Side-chain swaps in a minibinder directed at an acyl-CoA thioesterase

The target is an acyl-CoA thioesterase from a Gammaproteobacteria bacterium.

Target sequence: MEIARIRLLEAVGLPLAELKRRGFAPVLRSTSIDYKKPLQLGDSVETELWISSLSRIAATMQIRFYRDGRELVASGFQKGLFVSLKTERPYRLSPQEYALFESYLRETADSDREAQATV

Starting minibinder sequence: MSEEFLKKLQKKLESFAKSVGKGDASAEVRDNDDGTLTITMDIVFKDGSARLKIKMKIDAKNLTPEEEKLRKEIIERTAEQLAKIFVKLIIANN

This is the structural model for those sequences.
């Protein structure tokens, strides 16, 4: 896993212009994968991704791998630390920044609940 | 997402999948029109193939061109990370 690609671990759909304008980005701190069932050639694997926690300094993305859309074969998460692009030190979101990001995540979750209801 | 972006992303992910799988591969990127994007990669190994399907949320709207560019980069890099993990899972079990 290349470090440069890890540095762009996403807190999906947050106000991206604000991240870039304010000069910080999430940087991958850790990745954990738990292999629950062996994957084999011929398998079709689907993934689910979502942000499960947000703090003023970090975000966690959950990862799930399903075979045939229902059988959980692997699970994991990636933790990203907010880092100043200028100083390369931890960046702490202001209360205003946190509220903005949290609000966006809530809107996304509400959209998911509505989409599930129609399916 | 524009059709042009989807095509560019698809070609880039196909090339990446060939690289990590060290063989033939294909990729398809579809905007589902429900605020989600589906990426499908078929990766060919020596003794068969396997399919990775990634569904991402892309439902943020009214993005500026700069925000859209950043979102595209995040989508691309997330898909690449998942493909690497997927290939390692297949190799480790075979």
């Amino acid at each position: 896993m290349e470090i440069a690609r890890i540095r762009l671990l996403e807190a999906v759909g947050l106000p991206l212009a604000e991240l870039k304008r304010r000069g910080f980005a999430p940087v991958l701190r850790s990745t954990s994968i738990d292999y629950k069932k062996p994957l084999q050639l011929g398998d079709s694997v689907e993934t689910e991704l979502w942000i499960s926690s947000l703090s003023r300094i970090a975000a966690t993305m959950q990862i799930r791998f399903y075979r045939d859309g229902r059988e959980l074969v692997a699970s994991g998460f990636q933790k990203g630390l907010f880092v100043s692009l200028k100083t390369e030190r931890p960046y702490r979101l202001s209360p205003q920044e946190y509220a903005l990001f949290e609000s966006y995540l809530r809107e996304t979750a509400d959209s998911d609940r509505e989409a599930q209801a129609t399916v | 997402m524009s059709e042009e972006f989807l095509k560019k992303l698809q070609k880039k992910l196909e090339s990446f999948a060939k690289s990590v799988g060290k063989g033939d591969a294909s990729a398809e990127v579809r905007d589902n029109d429900d605020g989600t994007l589906t990426i499908t990669m078929d990766i060919v190994f020596k003794d068969g193939s396997a399919r990775l399907k990634i569904k991402m949320k892309i439902d943020a709207k009214n993005l500026t061109p700069e925000e859209e560019k950043l979102r595209k980069e995040i989508i691309e890099r997330t898909a690449e990370q998942l493909a690497k993990i997927f290939v390692k899972l297949i190799i480790a079990n075979n």

All structures and binding effects described here are computed, and none has been measured.

The first variant carries K53R in the binder's third strand, where K53 forms backbone hydrogen bonds with target V45 and T47 and rests against E46. Once K53R is in the sequence, predicted affinity is essentially unchanged, and the starting design is kept. Arginine preserves these contacts and adds a salt bridge to target E46, while binder Q81 loses its hydrogen bond to target Q78. The backbone pairing, available to either residue, may matter more than the added bridge.

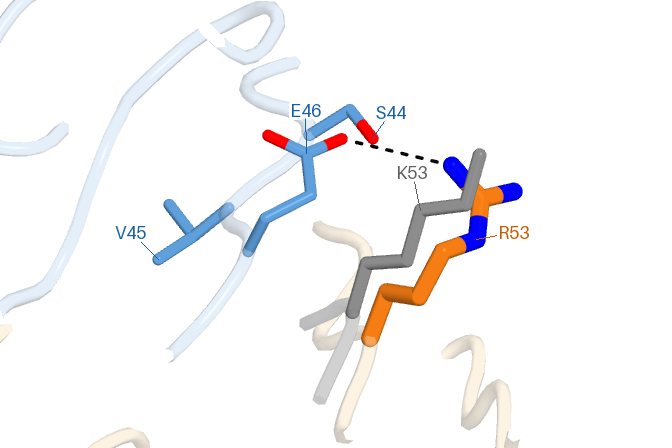
K53R beside target S44, V45 and E46, with the old side chain in gray, the new one in orange and target residues in blue. Here and below, any dashes link polar atoms that lie close in one sampled model; the discussion ignores those that don't recur across predictions.

K53P changes the same strand position and comes with Q81E, at the second-helix glutamine that bonds to target Q78. In this binder, the pair reduces predicted binding and is not retained. No reliable bound arrangement emerges. Proline lacks the amide hydrogen used in strand pairing, which suggests a cause, but the new charge at position 81 could also contribute.

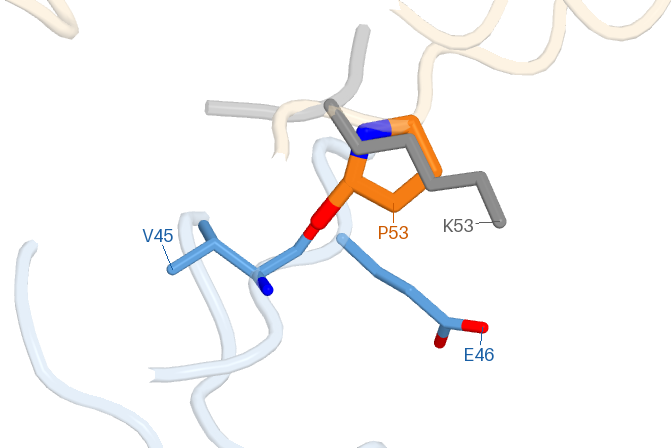
K53P with target V45 and E46.

The next variant combines K57P and I58D. Binder K57, at the end of the third strand, touches target T108 and forms a salt bridge with D112, while binder I58 in the following loop has no stable target contact. The modelled interface is likely better than that of the starting design, and this becomes the best design so far. The binder shifts, placing P57 against target Y104 and R106, while D58 still has no regular partner. Binder E66, E67 and L70 gain contacts with target R22, Q96 and L100, respectively, and the bond from binder Q81 disappears. Proline's rigid ring may suit the tyrosine surface, although neither swap can be credited separately.

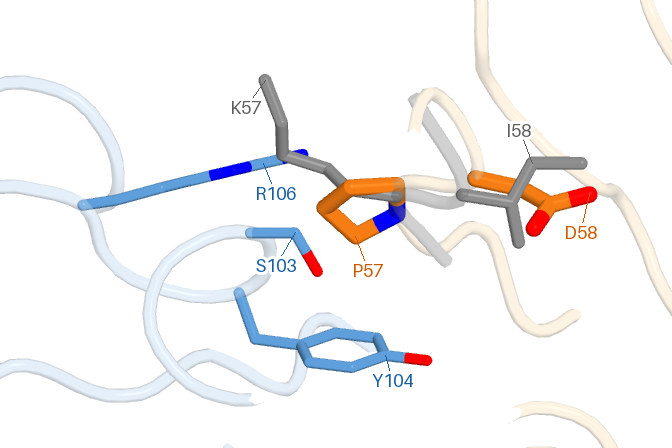
K57P and I58D near target S103, Y104 and R106, with the old binder superimposed on the new pose.

I54N and D59Y alter a strand residue that grazes target T47 and a loop residue that grazes target S103. This variant's predicted affinity probably sinks far below that of the best design so far. The binder cannot be placed with confidence. Asparagine may weaken the strand, or tyrosine may crowd the loop, but the faint original contacts do not explain so large a loss.

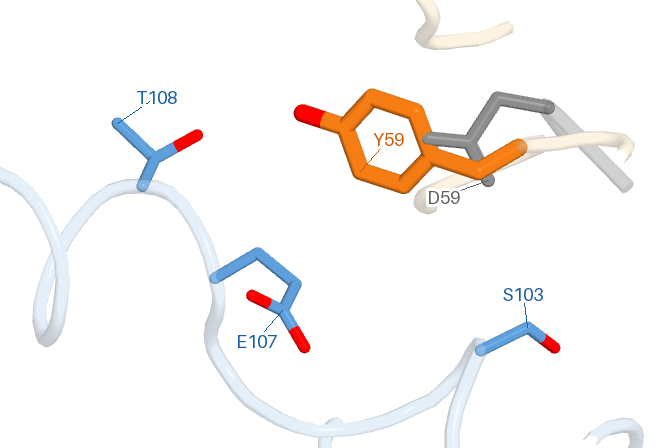
D59Y with target S103, E107 and T108.

L82N replaces a second-helix leucine that lies against target L49 and I63. The swap reduces computed affinity for the target, so leucine stays. No convincing pose is found, plausibly because a polar amide gives up its water on this hydrophobic patch without finding hydrogen-bond partners in return.

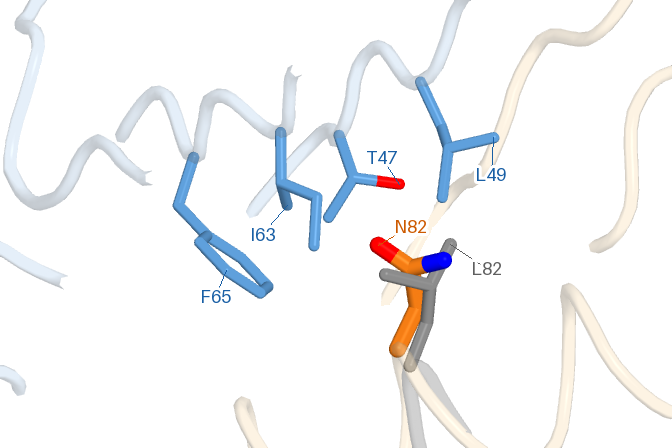
L82N among target T47, L49, I63 and F65, with the variant superimposed on the earlier design's pose.

R77I changes an arginine of the same helix that leans on target L16. With R77I in the sequence, affinity is expected to be higher, and the swap joins K57P and I58D in the best design so far. Isoleucine keeps the contact with target L16. Elsewhere, binder D58 meets target Y104, binder D59 forms a salt bridge with target R106, and binder E67 hydrogen-bonds to target Q96, while the bridge from binder E66 to target R22 is lost. A compact hydrocarbon side chain probably suits the neighboring leucine better than a long, charged one.

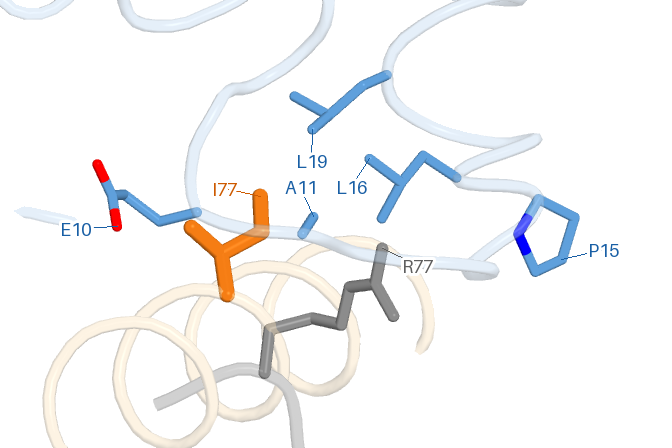
R77I with target E10, A11, P15, L16 and L19.

R71Q shortens and neutralizes a second-helix residue that touches target L100. In this binder, the swap sharply reduces modelled binding and is set aside. Glutamine contacts target L16 instead. Binder K55 loses its backbone hydrogen bonds to target T47 and L49, and binder M56 also leaves L49. Arginine's reach or charge may therefore help position the helix, with effects that extend to the strand.

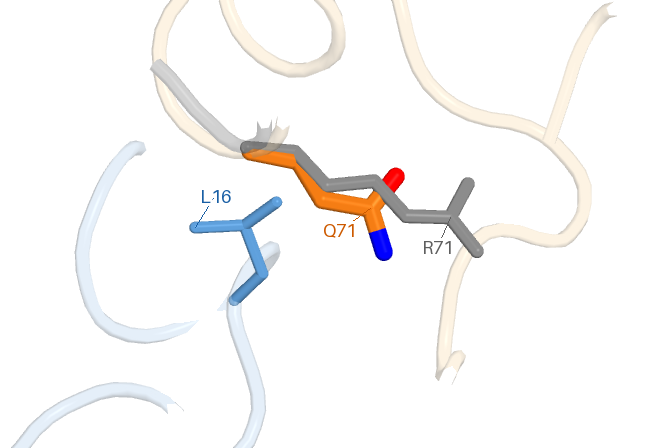
R71Q beside target L16, with the old binder overlaid on the new pose.

E66L acts near the start of the second helix, where glutamate only brushes target E18, R21 and R22. The predicted interface is likely far worse than that of the best design so far. There is no dependable pose to inspect. Glutamate may complement the two target arginines even without a lasting salt bridge, whereas leucine offers little to such charged surroundings.

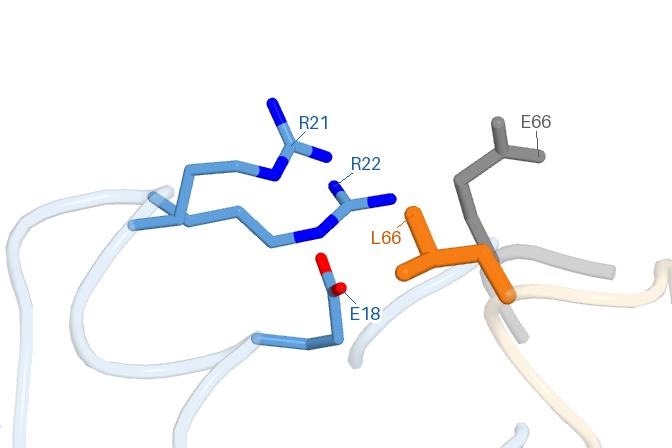
E66L with target E18, R21 and R22.

D59E lengthens the binder loop residue that forms a salt bridge with target R106. The variant's computed affinity probably stays level with that of the best design so far, which keeps D59. Glutamate loses the bridge and merely skims target S103. Binder P57 also parts from target R106, while binder K53 gains a salt bridge with target E46. Either the original bridge contributes little or the new one compensates.

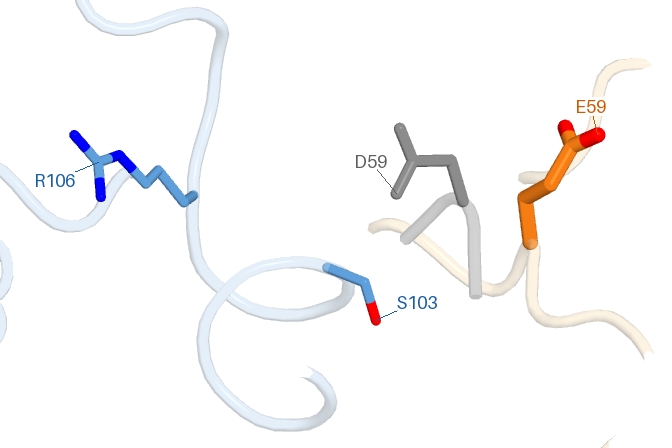
D59E with target S103 and R106.

D59N removes the charge from that same position, and the accompanying L70M replaces a helix leucine nestled against target L19, R22 and L100. Together the swaps greatly reduce predicted affinity for the target. N59 only grazes target S103, and M70 leaves L19 to lie against target R22, F24, E97, L100 and F101. Binder D58, E67 and E76 lose interactions with target Y104, Q96 and L14, respectively. Methionine's wider reach is thus no assurance of a better fit, although either swap could be responsible.

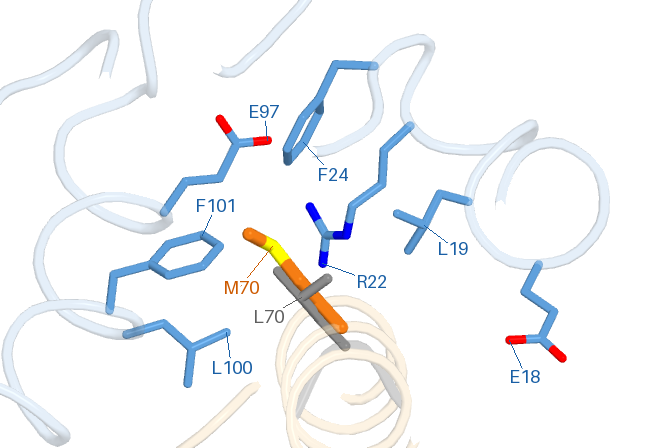
L70M among target E18, L19, R22, F24, E97, L100 and F101.

R71Q is next paired with I77S, changing the helix residues that touch target L100 and L16, respectively. Once both are in the sequence, affinity is predicted to be lower, and neither is adopted. The binder shifts, with Q71 still on target L100 but S77 only in glancing contact with target L14 and P15. Binder E73 approaches the like-charged target E18, and the strand contacts of binder K55 and M56 are lost again, despite a new bond from binder K53 to target T47. Serine probably cannot cover target L16, yet the decline is milder than with R71Q alone, so no separate penalty can be assigned to it.

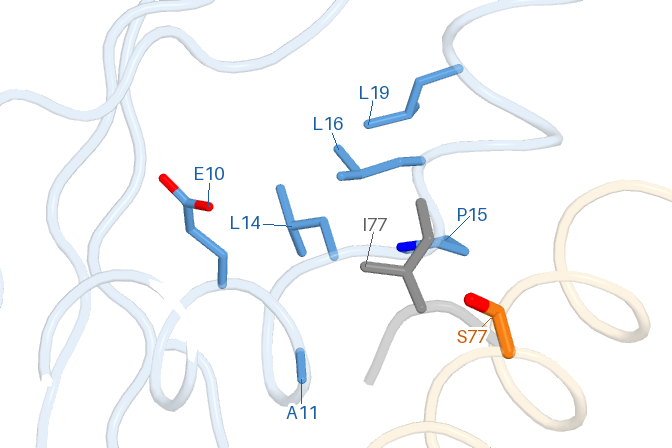
I77S with target E10, A11, L14, P15, L16 and L19.

P57D replaces the strand-end proline, which now rests on target W50, Y104 and R106. In this binder, P57D strongly reduces predicted binding. The pose changes, aspartate scarcely reaches target G13, and binder K55 and M56 lose their hold on the target strand. New contacts, including binder I85 with target I33, evidently do not compensate. A rigid, nonpolar ring seems better suited to this aromatic patch than a charged group, consistent with the earlier gain when lysine was replaced.

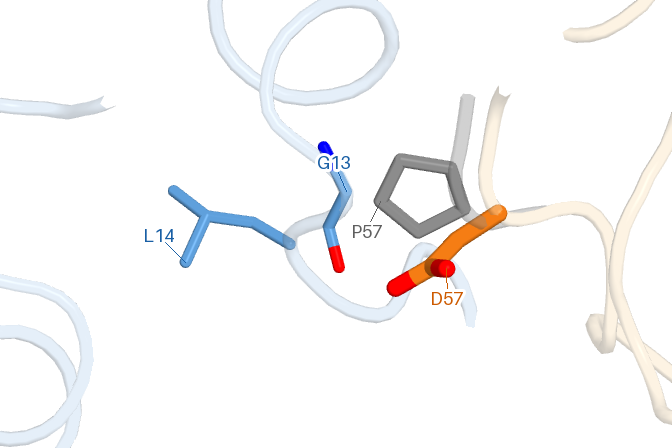
P57D near target G13 and L14, with the old binder superimposed on the new pose.

E67F puts an aromatic ring in place of the helix glutamate that touches and hydrogen-bonds to target Q96. The computed interface is likely much poorer than that of the best design so far. Phenylalanine finds no consistent partner, and the binder moves, losing the backbone bonds of K55 and the contact between its M56 and target Y104. The swap appears to sacrifice a polar interaction without finding a pocket for the ring.

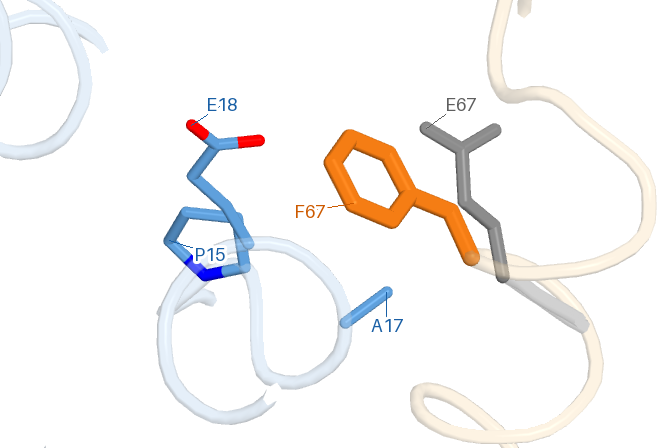
E67F near target P15, A17 and E18, with the old binder overlaid on the new pose.

K12Y lies in the binder's first helix, where lysine touches target L14. This variant's predicted affinity probably remains level with that of the best design so far, and lysine is kept. Tyrosine touches the same leucine. Binder T78 trades target L49 for M61, binder I85 gains target I33, and binder I74 loses target L100 and Y104. These changes may cancel, with either side chain supplying enough nonpolar surface at position 12.

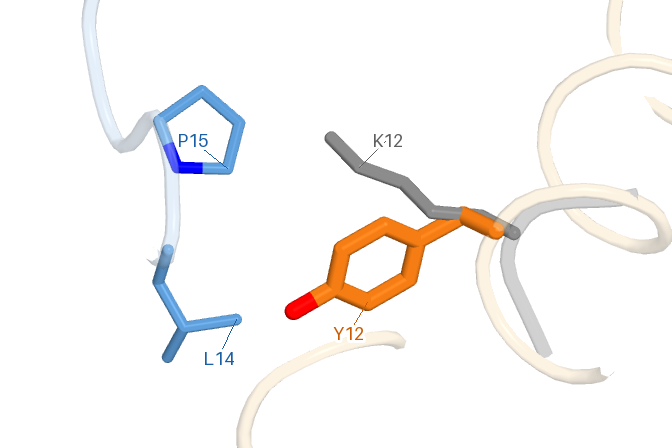
K12Y with target L14 and P15.

E67D shortens the helix residue bonded to target Q96 by one methylene group while keeping its charge. The swap enhances predicted affinity for the target and enters the best design so far. Aspartate forms a salt bridge with target R22 and rests on L100. Binder E66 gains a backbone hydrogen bond to that arginine, binder K53 adds a bond to target T47, and binder T78 meets target M61. The shorter acid probably fits better beside R22, offering a charge that phenylalanine could not. The strand contacts of binder K55 and M56 vanish here too, so their loss alone is unlikely to explain the earlier declines.

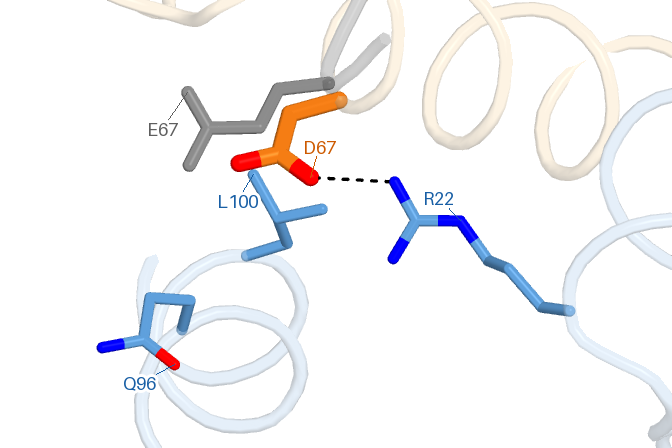
E67D with target R22, Q96 and L100.

L52F and I54V change the third strand, where binder L52 lightly touches target V45, T47 and F65, and binder I54 brushes target T47 and L49. With both in the sequence, affinity is expected to be much lower, and the pair is dropped. Both new side chains settle against target T47. Binder L82 and L89 gain contacts with target L49 and A74, respectively, while binder T78 loses target M61. These contacts do not account for the size of the decline, and the two swaps cannot be separated.

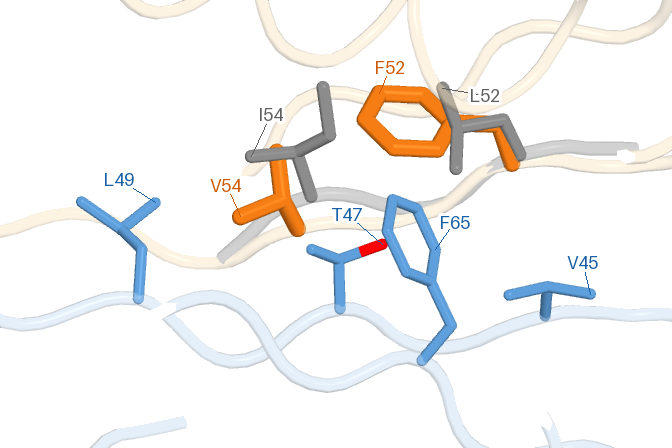
L52F and I54V with target V45, T47, L49 and F65.

The best design overall carries K57P, I58D, E67D and R77I. It is predicted to bind far better than the starting design, and its interface is modelled with confidence.

Final sequence: MSEEFLKKLQKKLESFAKSVGKGDASAEVRDNDDGTLTITMDIVFKDGSARLKIKMPDDAKNLTPEDEKLRKEIIEITAEQLAKIFVKLIIANN

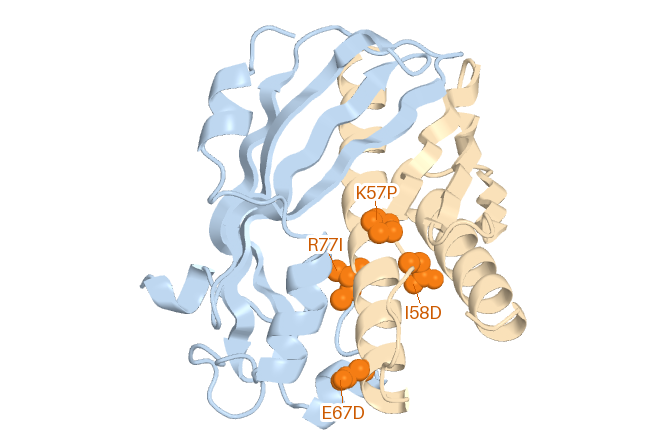
The whole final complex, with the target in pale blue, the binder in pale orange and side chains that differ from the start as orange spheres.

The predictions favor a binder that presents a strand and a helix together. Binder S49, R51 and K53 pair through their backbones with target G42, D43, V45 and T47, and position 53 accepts lysine or arginine. The helix supplies a hydrophobic face, with binder L70 against target L19, F24 and L100, binder I77 against target L16 and P26, and binder L82 against target I63 and F65. Binder I85, F86, L89 and I90 extend this face toward target I33, Y35 and L39, although no swap tests them.

Around this core, the predictions favor proline at binder position 57 and arginine at 71, both beside target Y104, and acidic residues at 66 and 67 facing target R22, with aspartate preferred at 67. Binder positions 12 and 59 tolerate tyrosine and glutamate, respectively. Changes to avoid are hydrophobic replacements for the acids at 66 and 67, a polar residue at 82, aspartate at 57 and glutamine at 71. Proline within the paired strand and repacking at positions 52 and 54 also look unfavorable, although that evidence comes only from combined swaps.